Side-chain swaps in a nanobody against a Chaetomiaceae secreted protein

The target was a secreted protein from Chaetomiaceae, or possibly one domain of it: MKLALLSLPAVALASPLALERRQASAQITSMTASGDGCPPGTYSTLVGVSNTVAEASFDSFGLEAGQNVPVINSDLGCDVSVTVSFPGSCKKALLQTRTQAYVLLALDAGATAKVSTPFTLSGGSGASSPADLSYASQAGANLDVDIDRKWDVSITASGSTATFVAHLNVFLNAPIAELVSKSRIDGYGVVLSQEGLC

The starting binder was this nanobody, numbered sequentially along its chain: QVQLQESGGGLVQAGGSLRLSCAASGNLSNIRIIGWYRQAPGKERELVAGIIDDGSLIYADSVKGRFTISRDNAKNTVYLQMNSLKPEDTAVYYCAVKKRELNLFLRASTYWGQGTQVTVSS

All structures and binding changes here came from computer predictions of each variant's interface, not from measurements.

The first trial, R107N in the binder's CDR3, was predicted to be deleterious relative to the starting design. R107 had hydrogen bonded to the target's Q100 through its backbone, which asparagine could in principle also do, so that contact did not explain the loss. The variant could not be placed reliably on the target, and the starting design remained the running best.

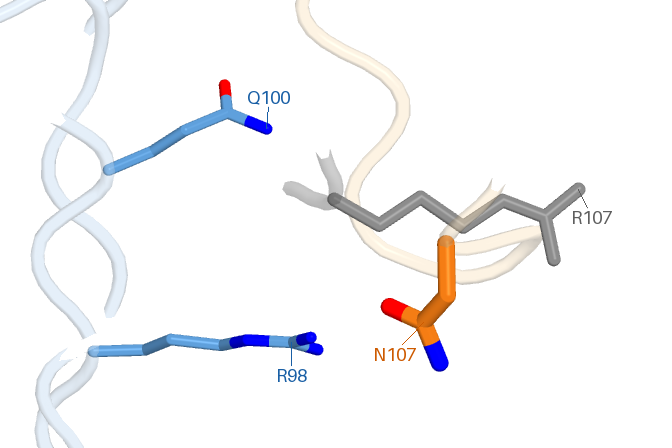
R107N is overlaid on the earlier pose near target R98 and Q100, with the old side chain gray, the new one orange and target residues blue. These views use one predicted model apiece and draw its polar contacts as dashes; a bond that most other predictions lack is treated as absent in the text.

The second trial combined D53E in CDR2 with K98P in CDR3, and predicted affinity decreased sharply. The binder's D53 had formed a salt bridge with target K182, while its K98 had paired with target D144 and D146. Glutamate keeps the negative charge at a longer reach, whereas proline removes the positive charge and restricts the backbone. Either could have contributed, and the variant's pose was uncertain. Both swaps were dropped.

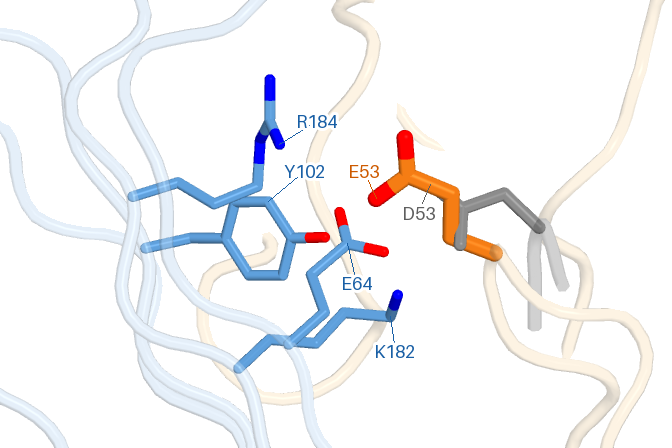
D53E is overlaid on the earlier pose beside target E64, Y102, K182 and R184.

Next, Y59D in CDR2 together with R107N scored below the running best. The binder's Y59 had made a backbone hydrogen bond to target N142, and no dependable pose emerged to show whether it survived. Since R107N had already brought a predicted loss alone, this discarded pair said little about aspartate at 59.

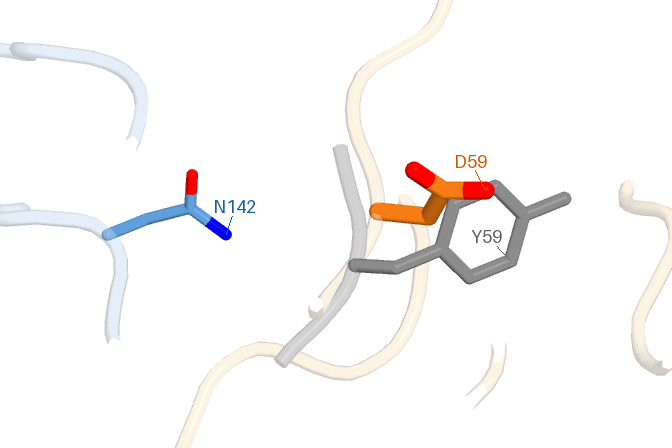
Y59D is shown with target N142.

Pairing R32Q in CDR1 with D53E gave a large predicted loss, and neither was kept. The binder's R32 had rested against target Y102 and formed salt bridges with D146 and D186. Glutamine can hydrogen bond but has no charge to offer those acids. That was a plausible cost, although the binding mode was unresolved and D53E could have shared the blame.

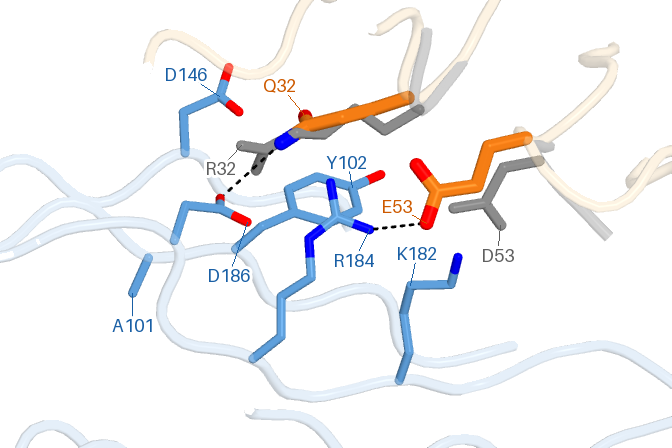
R32Q and D53E are shown among target Y102, D146, K182, R184 and D186.

The CDR1 swap I33H was predicted to be harmful. The binder's I33 had only grazed target L104 and D144, so there was little direct contact to lose. A polar ring may have fitted the nanobody's local structure less well than a branched hydrocarbon, but no trustworthy pose supported that guess. Isoleucine stayed.

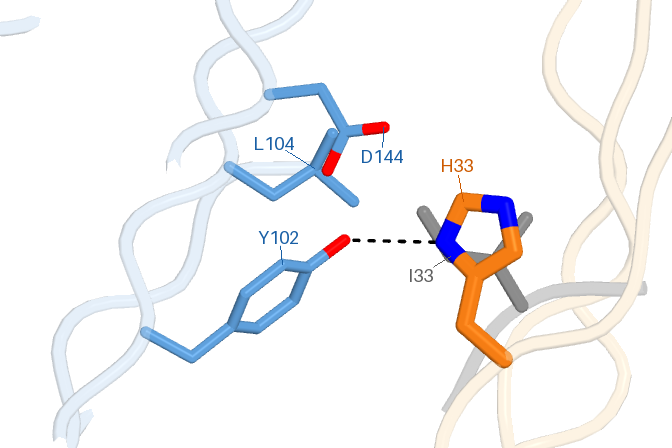
I33H is shown near target Y102, L104 and D144.

With I58T in CDR2 and L106Y in CDR3, the design scored far below the running best. The binder's I58 had lain against target L104 and N142. Its L106 had nestled by target G187 and Y188, with a backbone hydrogen bond to R98. Threonine offers less hydrophobic surface and tyrosine needs more room, but with the pose in doubt their effects could not be separated. Both were set aside.

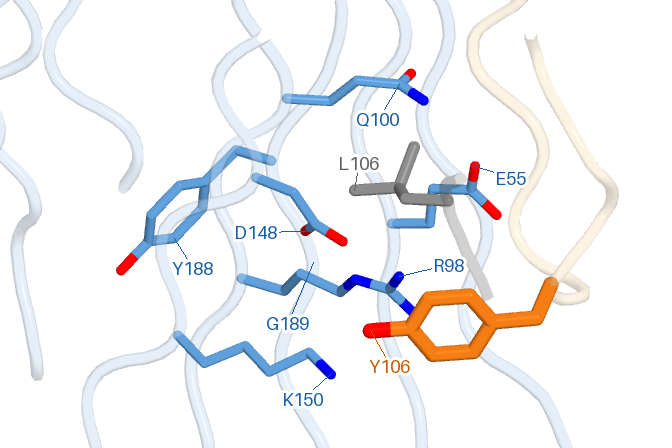
L106Y is overlaid on the earlier pose near target E55, R98, Q100, Y188 and G189.

A trial of D53E with the CDR3 swap R100F was predicted to be strongly deleterious. The binder's R100 had formed salt bridges with target D59 and D186 and hydrogen bonded to the backbone of F58, despite the like charge of R184 nearby. Phenylalanine can supply none of those polar interactions. The variant had no clear placement and was rejected. D53E had by now appeared in several large predicted losses, but never alone.

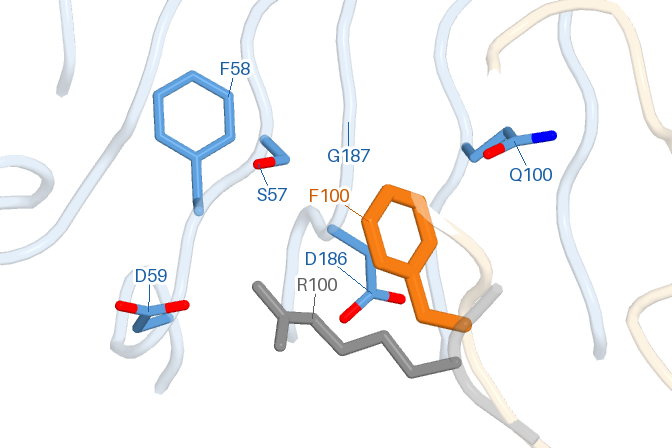
R100F is shown with target S57, F58, D59, Q100 and D186.

Two histidines in CDR3, L102H and F105H, were predicted to be beneficial. The binder's L102 had leaned on target S57, and H102 instead made a backbone hydrogen bond to it. At 105, the backbone hydrogen bond to target R98 disappeared, leaving no persistent contact. The binder's R100 also lost its salt bridge with target D59, and its L104 lost touch with V53. The loop may have settled differently, but these contacts did not account for the gain. Both swaps entered the new running best.

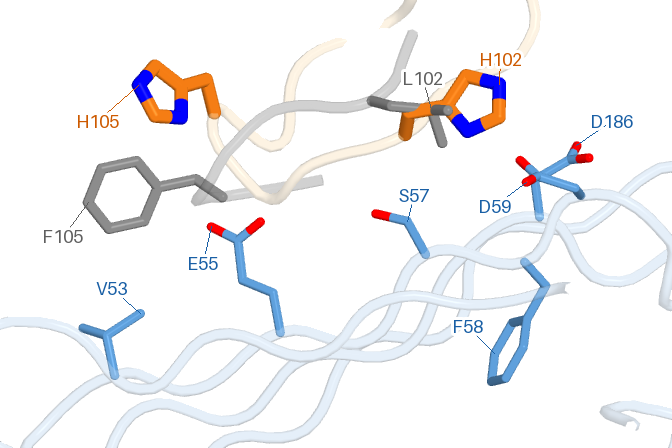
L102H and F105H are shown along target V53, E55, S57, F58, D59 and D186.

On that background, R32W with the CDR2 swap I52E caused a steep fall in predicted affinity. The binder's R32 had been lying against target Y102 and pairing with D144 and D146, while I52 touched target L104. Tryptophan removed a charge that suited the acids, and glutamate put a charge where a hydrophobic contact had been. Both were plausible liabilities, though the pose was too uncertain to tell, and both were abandoned.

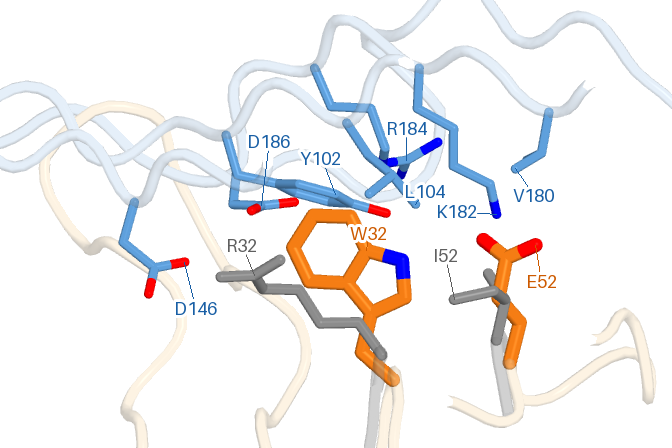
R32W and I52E are overlaid on the earlier pose near target Y102, L104, D146, K182 and D186.

Tried alone, R32Y scored below the running best and was not retained. Tyrosine might still have contacted the ring of target Y102, but it could not replace arginine's salt bridges to D144 and D146. Although the variant lacked a reliable pose, this single swap suggested that arginine supplied something an aromatic ring could not.

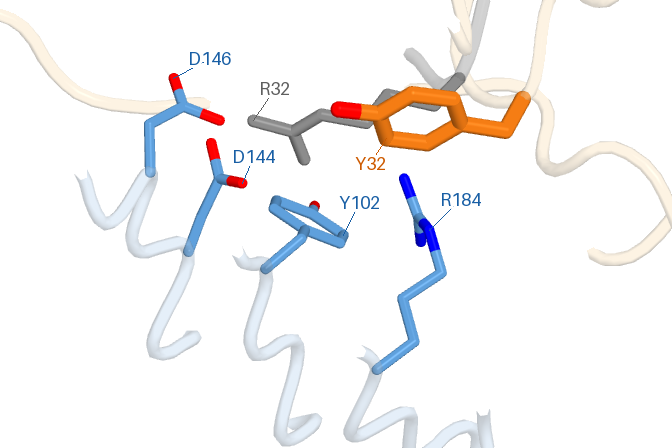
R32Y is shown beside target Y102, D144, D146 and R184.

The swap I58P was predicted to be very harmful. The binder's I58 had made a hydrophobic contact with target L104. Proline reaches less far, lacks a backbone NH and fits poorly in most strands, so it may have disturbed this end of CDR2 as well as the contact. The complex could not be modelled with confidence, and I58 was kept.

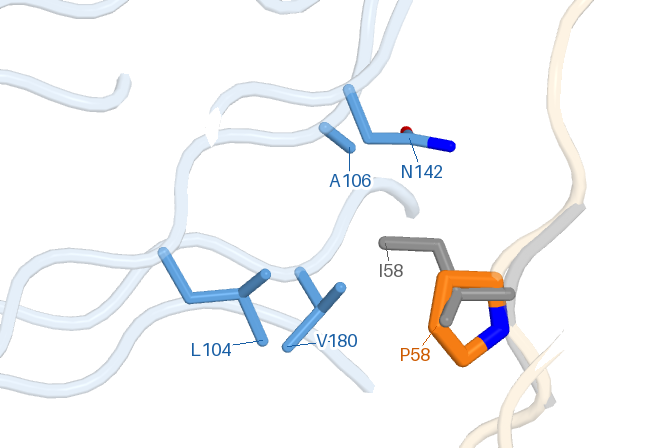
I58P is overlaid on the earlier pose near target L104, A106, N142 and V180.

Together, R32K and R107Q gave a large predicted loss. The binder's R107 had no lasting target contact in the running best, whereas R32 engaged target Y102, D144 and D146. Lysine preserves the charge but lacks arginine's flat guanidinium group, which can lie against a ring and donate hydrogen bonds in several directions. That difference may have mattered, but the pose was unresolved. The pair was discarded.

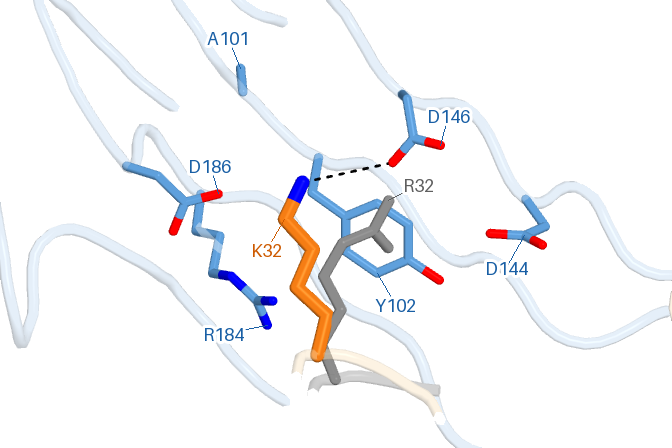
R32K is shown with target Y102, D144, D146, R184 and D186.

Predicted affinity also decreased greatly with R100Q and L106Q. The binder's R100 had hydrogen bonded to the backbone of target F58 and D59 and formed a salt bridge with D186. Its L106 had rested on target R98 and made a backbone hydrogen bond to it. Losing the charge at 100 was a possible cause, but two simultaneous swaps and an uncertain placement left the question open. Neither went forward.

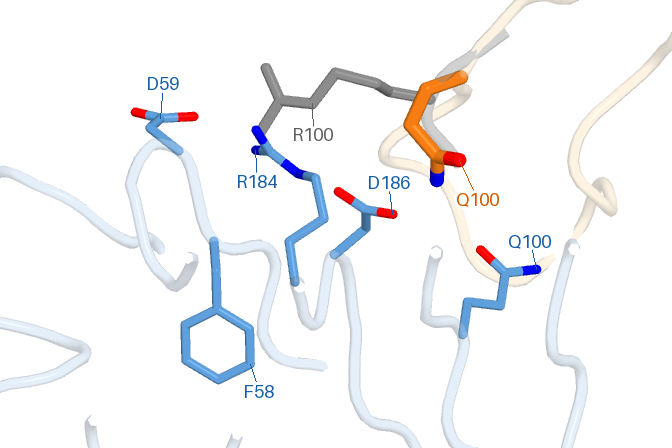
R100Q is shown near target F58, D59, Q100, R184 and D186.

R107Q by itself was predicted to be helpful and joined the running best. Neither side chain held a steady target contact. Elsewhere, the binder's I58 lost its contact with target L104, K98 stopped pressing against D146, and R100 lost its salt bridge with D186, so the contacts did not explain the gain. The result did point to R32K as the likely source of trouble when the two swaps were paired on the same background.

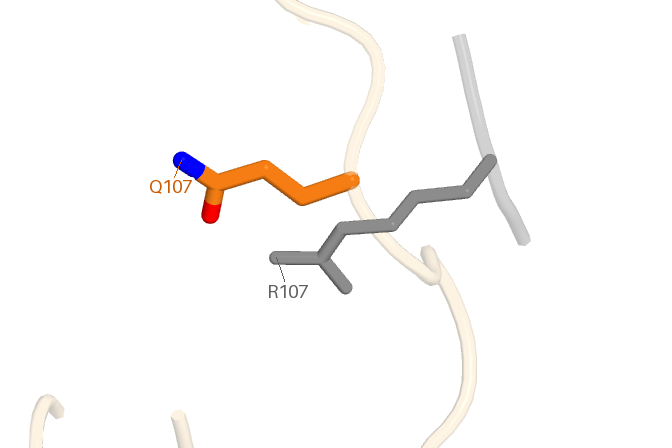
R107Q is shown with the old binder overlaid on the new pose and no target residue close enough to draw.

The combination of D53S and the CDR3 swap S109G scored far below the running best and was dropped. The binder's D53 had formed a salt bridge with target K182, which serine merely brushed, and neighbouring D54 lost its bridge to the same lysine. Glycine at 109 gave up a faint contact with target D146. The binder's R32 traded target D144 for D186, and I58 regained target L104. The lost charge pairing at K182 seemed the likeliest cause, though extra flexibility from glycine could also have contributed.

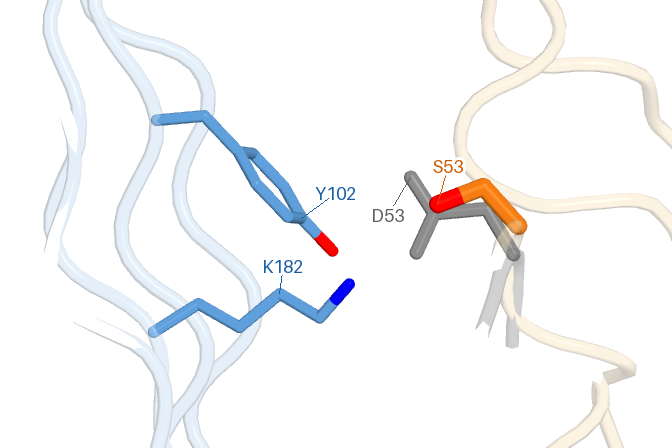
D53S is shown beside target Y102 and K182.

A predicted gain followed from L104P with S109R, both in CDR3. The binder's L104 had contacted target E55 and G189. Proline kept the E55 contact, added a backbone hydrogen bond to target R98 and may have stiffened the loop. Where S109 had only skimmed target D146, arginine reached across Q100, hydrogen bonded to the backbone of A101 and formed a salt bridge with D186. A repulsion between the binder's D54 and target E64 also disappeared. Either swap could have helped, and both were carried forward.

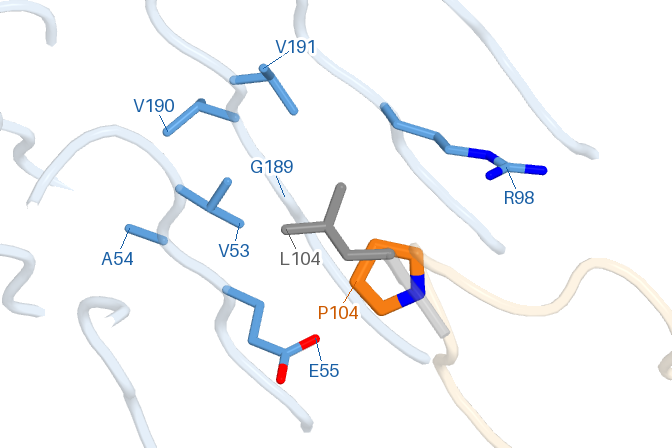
L104P is shown against target V53, E55, R98 and G189 to V191.

The CDR3 swaps H105F and L106S were predicted to be beneficial and gave a new running best. The binder's H105 had touched only target V53, while the restored phenylalanine spread across V53, R98, G189, V190 and V191, a largely nonpolar patch suited to a hydrophobic ring. L106 had no stable contact by then, and serine made a backbone hydrogen bond to target Q100, which the binder's E101 now also touched. Backbone hydrogen bonds from the binder's D54 to target Q67 and from P104 to R98 were lost. The broader packing offered an explanation, though neither swap was tested alone.

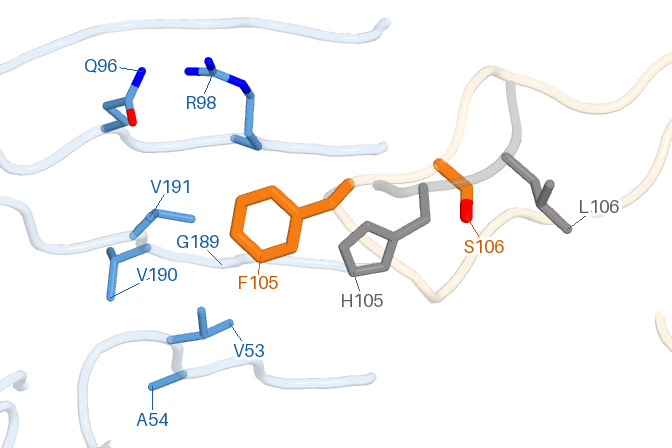
H105F and L106S are shown near target V53, R98 and G189 to V191, with the old binder overlaid on the new pose.

This last design was the best overall, scoring far above the start with a confidently predicted interface. It carried L102H, L104P, L106S, R107Q and S109R, with position 105 back at phenylalanine.

Its sequence was: QVQLQESGGGLVQAGGSLRLSCAASGNLSNIRIIGWYRQAPGKERELVAGIIDDGSLIYADSVKGRFTISRDNAKNTVYLQMNSLKPEDTAVYYCAVKKREHNPFSQARTYWGQGTQVTVSS

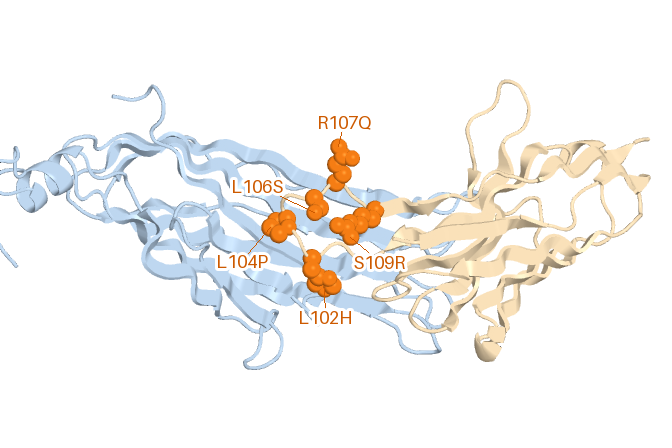
The final complex shows the target in pale blue, the binder in pale orange and the side chains that differ from the start as orange spheres.

The predictions favored a binder that matched the target's charged patches. Target D144, D146 and D186 were met by the binder's R32, K98 and R100, and even lysine appeared a poor substitute at 32, beside target Y102. Target K182 was met by the binder's D53 and D54. Hydrophobic I52 covered target L104, while the binder's S56 and the backbone of Y59 hydrogen bonded to target Q67 and N142.

In CDR3, the favored arrangement put H102 by target S57, F58 and D186, compact P104 against E55, Y188 and G189, and F105 on the patch around V53 and V191. Small or neutral polar residues were accommodated at 106 and 107. R109 arrived with a predicted gain, but its contacts did not persist in the final model.

The predictions argued against replacing R32, putting histidine at 33 or proline at 58, and, in the starting loop, putting asparagine at 107. They also discouraged changing I52, D53, K98 or R100, though that evidence came only from paired swaps.